# A nanobody against Paragonimus dynein light chain

The target was a dynein light chain from Paragonimus, a lung fluke. The site combined a helical face running from the target's D13 to E28, the nearby K47, and the N-terminal segment from M1 to V4.

Target sequence: MVTVDIRHTEMEDEMKTAAVDAATHASENFTTEKEMAAYIKSQFDKKFKPVWHCVAGRDFGSYVTHHGGHIIYFYIDDRAFLLFKTG

Starting nanobody: QVQLVETGGGLVQTGGSLRLSCKASGRTSSILVMGWFRQAPGKERDFVAKIRSYSGPTTYADSVKGRFTISRDNASNMVYLLMNNLKPEDTAVYYCAALSIYRVTLPFTEESAYWGQGTQVTVSS

Predicted structure:
Amino acid sequence: MVTVDIRHTEMEDEMKTAAVDAATHASENFTTEKEMAAYIKSQFDKKFKPVWHCVAGRDFGSYVTHHGGHIIYFYIDDRAFLLFKTG
Amino acid sequence: QVQLVETGGGLVQTGGSLRLSCKASGRTSSILVMGWFRQAPGKERDFVAKIRSYSGPTTYADSVKGRFTISRDNASNMVYLLMNNLKPEDTAVYYCAALSIYRVTLPFTEESAYWGQGTQVTVSS
């Protein structure tokens, strides 16, 4: 059982769903947040054109400049993911 | 939001094959997981198979591994269950189910998923 909490996004459903799917997969297959973030960034660069950035962790704040419509901040259980595009 | 309609059920002989289809409509871009469940008379609804919409991993109940194949076509919003080597114990109403990103806070249950109306599969000897 997985709890998803989307805290902030400008994405449409297709990108939101892809982000949650990528992060769920990463959480199941990797043990470090660095590996999870790397996987998610790589998947988004491939699927939605570069350049994407991902931060995964617990209890962090963030403020970033991003390409319009290309940001999502969400939790899977107690782990936060920030995913955004620049360029 | 999401509406699901199953087709392809029917009567088939033991050892035969059948392909179930499930068409999703509405807010389909939010669907994270689709799956199949079945309910035999007098029994609880049992998991059969599931597939993620984007990453594509599949999961099967032990009782159907090697005989059933779940697949998807996201462009048409279709999920299929190809059922081979059917046995009388596969007789059940088969339900399509979908889990939206807006409902992943609960297990894949009646409360957390969208459900179709079901399609009857009857396997005769």

All structures and binding effects were computed, and none was tested by experiment. Numbering is sequential along each chain, not by an antibody scheme.

Initially, the nanobody's CDR1 lay against the target's D13, T17, V20 and D21, CDR2 centred on D21, and CDR3 reached both the helix and the N-terminus. In each round, a script made swaps in the template, the best design so far. Swapped residues always belong to the binder, and the residues they touch to the target.

## CDR3 and CDR2 along the N-terminus and helix

Round 1 tested L99Y+V104L+L106I. L99 had no stable contact, V104 rested on V4, and L106 grazed M1. Predicted affinity for the target was similar to the template's. L104 stayed on V4, and I106 packed on V2 with a backbone hydrogen bond, while Y99 touched nothing steadily. The added contacts brought no evident benefit, and the template stood.

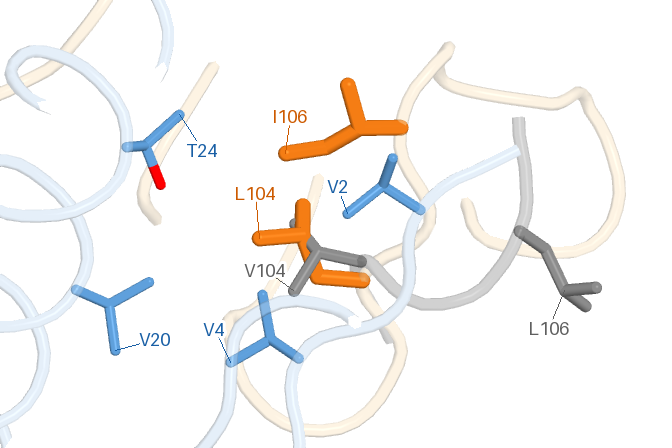
L106I and V104L near the target's V2, V4, V20 and T24, with the old binder overlaid on the new pose, old side chains gray, new ones orange and target residues blue. The close-ups each come from a single predicted structure, whose polar contacts are dashed; the discussion ignores those that don't recur across predictions.

In round 2, R52T+Y54D+P107A replaced an arginine salt-bridged to D21 and E28, a tyrosine lying on T17, A18 and D21, and a proline on M1. Recognition of the target was expected to continue essentially unaltered. A107 still met M1, but T52 only brushed D21, D54 disengaged, and the binder's S55 lost its bonds to D21. A new backbone bond from the binder's V104 to V4 may have compensated. The swaps were not kept.

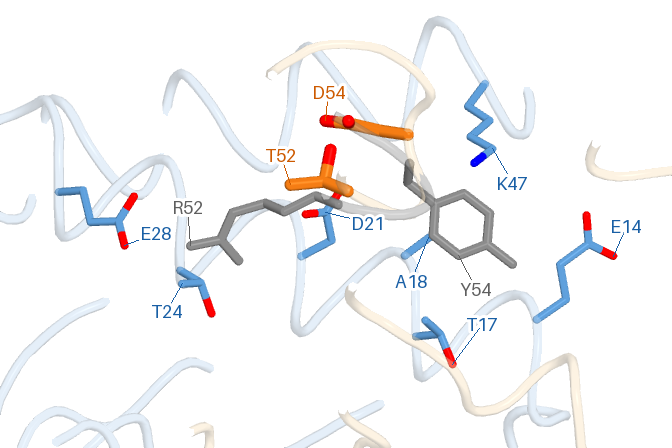
Y54D and R52T beside the target's T17, A18, D21 and E28.

Round 3 introduced S29P+S30R+R52N. S29 touched D13 and made a backbone hydrogen bond to T17, S30 skimmed both, and R52 held its salt bridges. Computed affinity decreased sharply relative to the template. No reliable pose emerged. Proline restricts the backbone and lacks an amide hydrogen, so it may have disturbed CDR1, but the cause was not isolated.

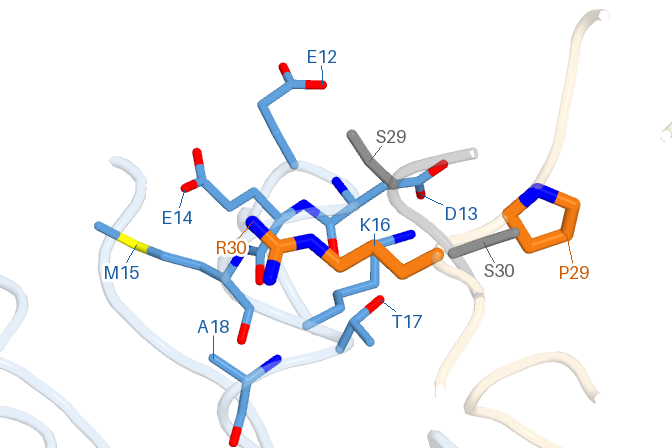
S30R and S29P near the target's D13, E14 and T17, with the variant overlaid on the earlier pose.

Round 4, R52K+V104D, altered the partner of D21 and E28 and the valine on V4. Predicted affinity was far lower, again without a dependable pose. Lysine preserved the positive charge, whereas aspartate put a charge against a hydrophobic residue, a plausible but unproven source of the loss.

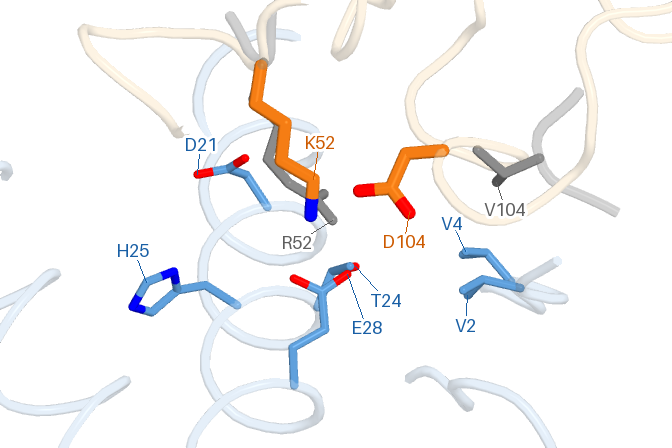
R52K and V104D near the target's V4, D21 and E28, with the variant overlaid on the earlier pose.

Round 5 combined R52Y+V104L+P107D, at residues contacting D21 and E28, V4, and M1, respectively. Recognition was predicted to improve, and the variant became the template. Y52 packed against D21 and T24 and hydrogen-bonded to E28, while the binder's S53 and Y54 gained backbone bonds to D21. L104 paired with the V4 backbone, and D107 remained on M1. The ring may have seated CDR2 better, although no swap could be credited alone.

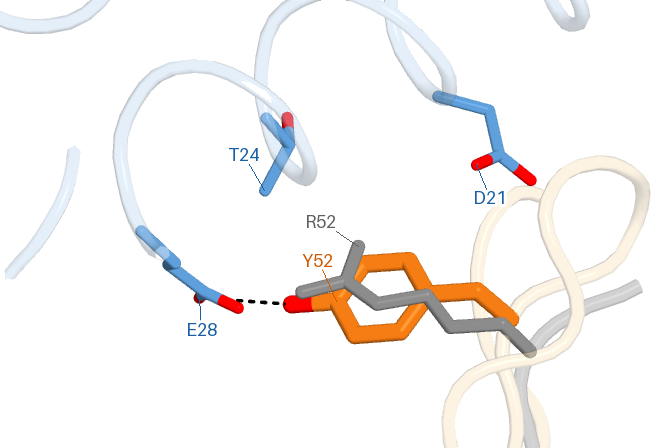
R52Y beside the target's D21, T24 and E28.

## CDR1 and the start of the helix

Round 6 tried S29L+L106I. S29 still met D13 and T17, while L106 now bonded to the V2 backbone and packed on V2, V4 and T24. Modelled affinity roughly matched the template's, which was retained. L29 moved from D13 to E14 and kept the T17 bond, while I106 gave up T24, suggesting an even exchange.

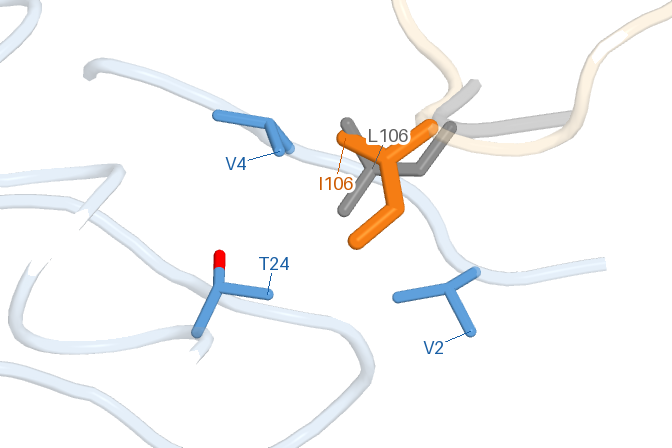
L106I beside the target's V2, V4 and T24.

Round 7, S29L+V33I, changed the same serine and a valine with no lasting target contact. Predicted affinity was again similar. L29 covered both D13 and E14, and I33 remained uninvolved. The broader packing was apparently insufficient, and neither swap was kept.

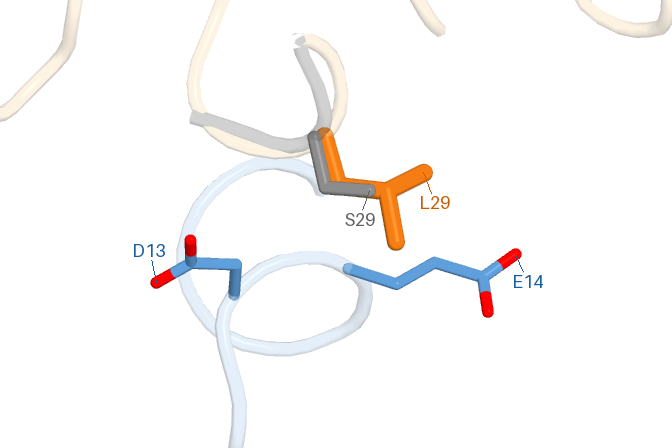
S29L beside the target's D13 and E14.

Round 8 paired that CDR1 swap differently, as S29L+P57G, where P57 had rested on H25. Recognition was expected to improve, making this the new template. L29 packed as in round 7, and G57 had no stable contact. The comparison pointed to P57G, alone or with the leucine. Glycine may have let CDR2 relax, but the contacts did not explain the gain.

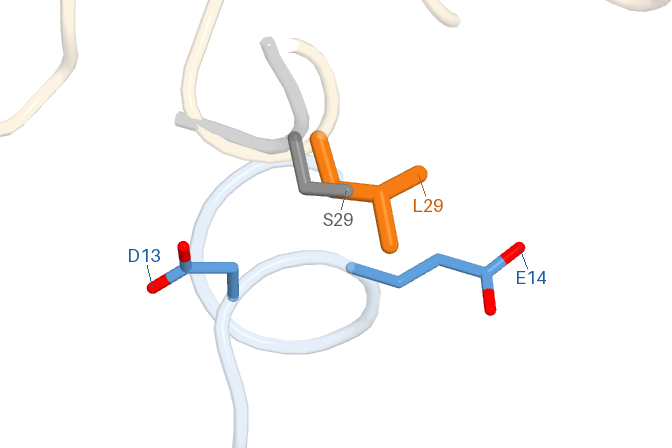
S29L against the target's D13 and E14.

In round 9, S30N+T105S changed a serine skimming D13 and T17 and a threonine that packed on M1 and hydrogen-bonded to the V2 backbone. Computed affinity decreased. N30 reached D13 as the binder's L29 left it, and S105 only grazed M1 and V2. Threonine's methyl group may have helped position its hydroxyl.

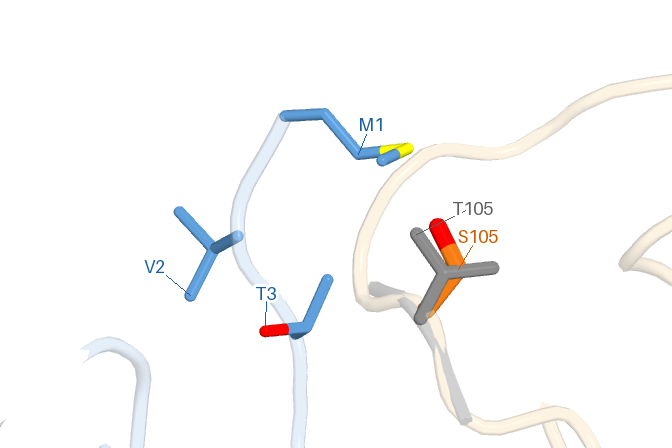
T105S beside the target's M1, V2 and T3.

## The middle of the helix and the N-terminal strand

Round 10 tested Y54N+L104V+L106M. Y54 by then spanned E14, T17, A18, D21 and K47, L104 paired with V4, and L106 held V2 and V4. Predicted affinity was lower than the template's. Both CDR3 replacements preserved their contacts, whereas N54 gained a hydrogen bond to K47 but left E14 and T17. Reduced helix coverage was a likely contributor.

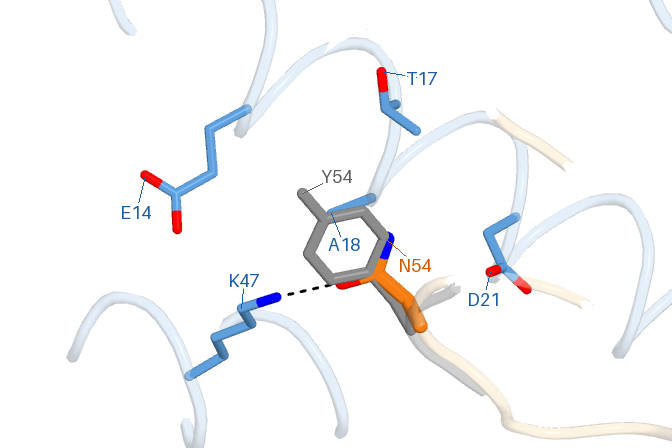
Y54N beside the target's E14, T17, A18, D21 and K47.

Round 11, S30P+Y54S, replaced the same tyrosine and the serine near D13 and T17. Recognition was predicted to deteriorate greatly. S54 behaved much like the asparagine. P30 packed on D13, but the binder's R27 lost its salt bridge there and L29 left D13 and E14. Both loops probably suffered.

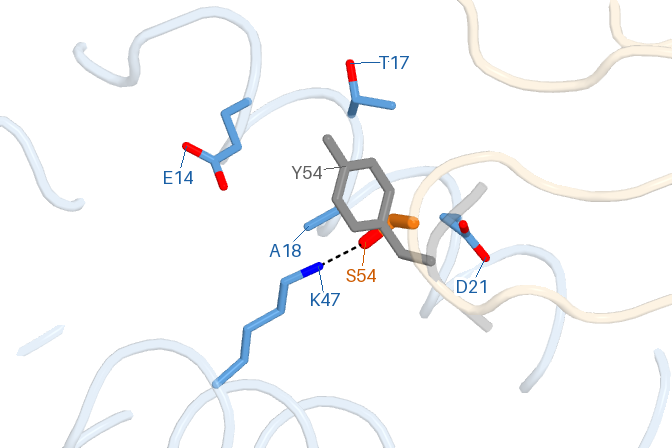
Y54S beside the target's E14, T17, A18, D21 and K47.

Round 12 introduced Y52N+L106E, at the ring on D21 and T24 and the leucine on V2 and V4. Modelled affinity fell steeply. N52 hydrogen-bonded to D21 but lost the packing, and the S53 backbone bond disappeared. E106 merely brushed M1, suggesting that a carboxylate suited the target's valines poorly.

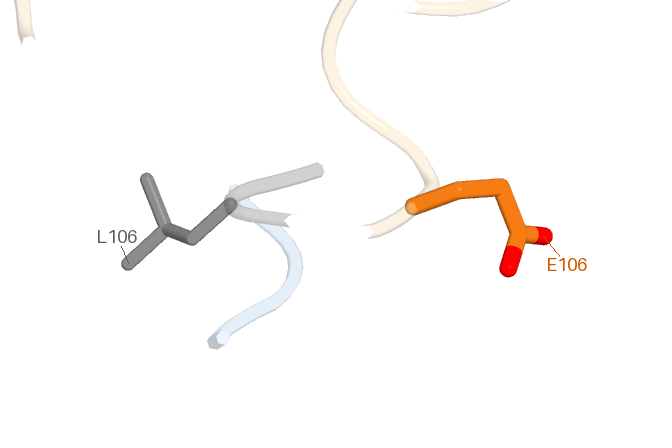
L106E, with the old binder overlaid on the new pose and no target residue close enough to draw.

Round 13, S30G+Y52S+L104V, altered the light contact with D13 and T17, the ring on D21 and T24, and the partner of V4. Predicted affinity was much lower. G30 and V104 behaved like their predecessors, but S52 scarcely reached D21. The S53 bond was lost again, and the binder's Y54 slid toward A22 and Q43, implying that Y52 helped hold this template's CDR2 in place.

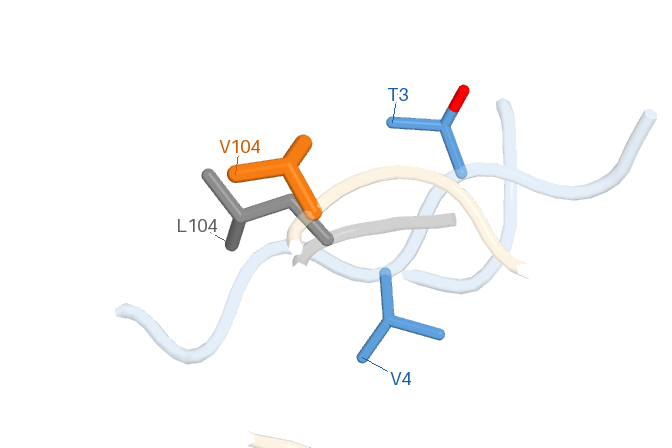
L104V beside the target's T3 and V4.

In round 14, Y54L+I101L changed the tyrosine spanning E14 to K47 and an isoleucine on K16, T17 and V20. Recognition was expected to deteriorate markedly. L54 kept most contacts but not E14, L101 traded T17 for I6, and the binder's L29 left D13. Shape evidently mattered beyond hydrophobicity, though these modest shifts did not fully explain the loss.

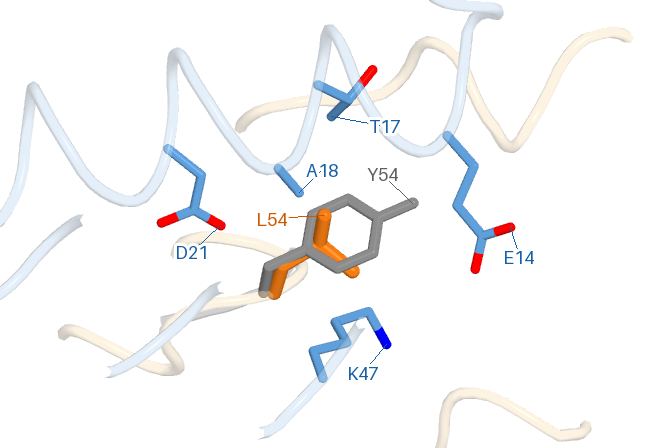
Y54L beside the target's E14, T17, A18, D21 and K47.

## The three loops and their flanking residues

Round 15 tested L106I+F108L+E110P. L106 held V2 and V4, while F108 and E110 made no steady contact. Computed affinity increased, and the variant became the template. I106 kept V2 and exchanged V4 for T24, and the binder's D107 gained a hydrogen bond to the V2 backbone. Since L106I had featured in two neutral rounds, L108 and P110 may have helped by shaping CDR3, despite remaining off the target.

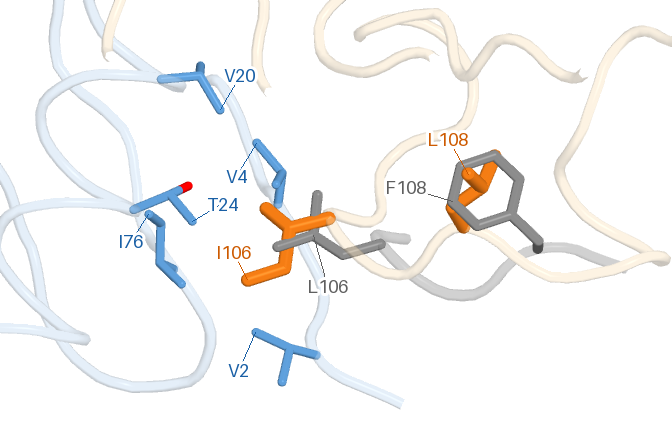
L106I and F108L near the target's V2, V4, V20, T24 and I76.

Round 16 introduced I31V+Y54W+Y102G. I31 grazed T17, Y54 lay across the helix, and Y102 packed on D13 and hydrogen-bonded to D13 and K16. Predicted affinity was far lower. V31 changed little, W54 left E14 and T17 for A22, Q43 and F48, and G102 lost all steady contact. The larger ring apparently could not offset the weakened hold on the start of the helix.

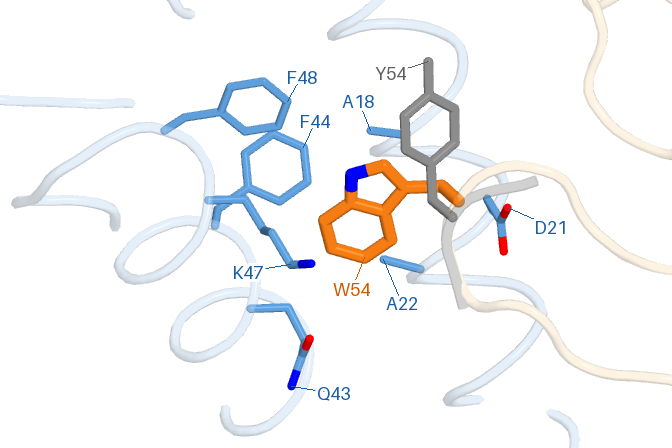
Y54W beside the target's A18, D21, A22, Q43, K47 and F48.

Round 17, L29E+L32N+L104F, replaced leucines that met D13, E14 and T17; T17, V20 and D21; and V4, respectively. Recognition was predicted to deteriorate severely, and no credible pose was found. Repulsion of glutamate by D13 and E14, lost hydrophobic packing on V20, or crowding near V4 could each have contributed.

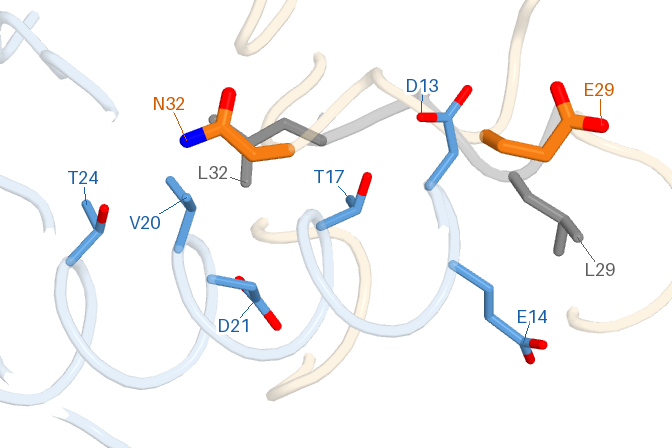
L32N and L29E near the target's D13, E14, T17, V20 and D21, with the variant overlaid on the earlier pose.

## What the target asks of a binder

The best design came from round 15 and carried S29L+R52Y+P57G+V104L+L106I+P107D+F108L+E110P. Its interface was confidently modelled, and its predicted affinity far exceeded that of the start.

Final nanobody: QVQLVETGGGLVQTGGSLRLSCKASGRTLSILVMGWFRQAPGKERDFVAKIYSYSGGTTYADSVKGRFTISRDNASNMVYLLMNNLKPEDTAVYYCAALSIYRLTIDLTPESAYWGQGTQVTVSS

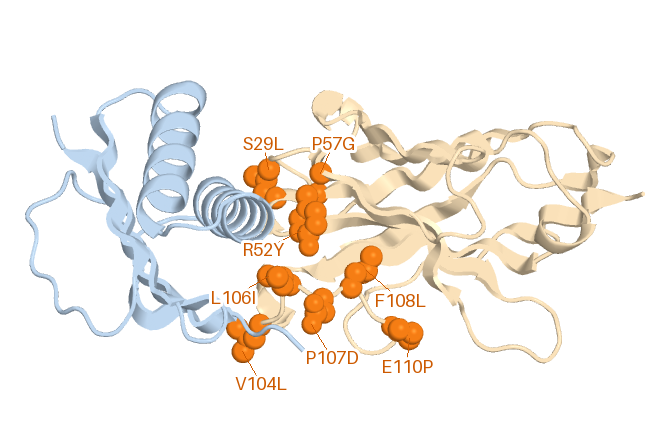
The final complex, with the target pale blue, the binder pale orange and side chains differing from the start shown as orange spheres.

The predictions favored a binder gripping both the helix and the N-terminus. At the target's D13 to V20, they favored the binder's R27 and Y102 for polar bonds, with aliphatic packing from L29, L32 and I101. Around the target's D21, they favored tyrosines at binder positions 52 and 54, backed by hydrogen bonds from S53 and S55. Smaller residues there were tolerated together in the starting design, but every later variant replacing either ring fared worse.

Along the target's M1 to V4, the models favored backbone pairing through aliphatic residues at binder positions 104 and 106, with T105 and D107 bonding to V2. G57, L108 and P110 accompanied gains without steady contact. Although these swaps were never tested singly, the predictions argued against acidic residues at binder positions 29, 104 and 106, proline at 29 or 30, and removal of the Y102 side chain.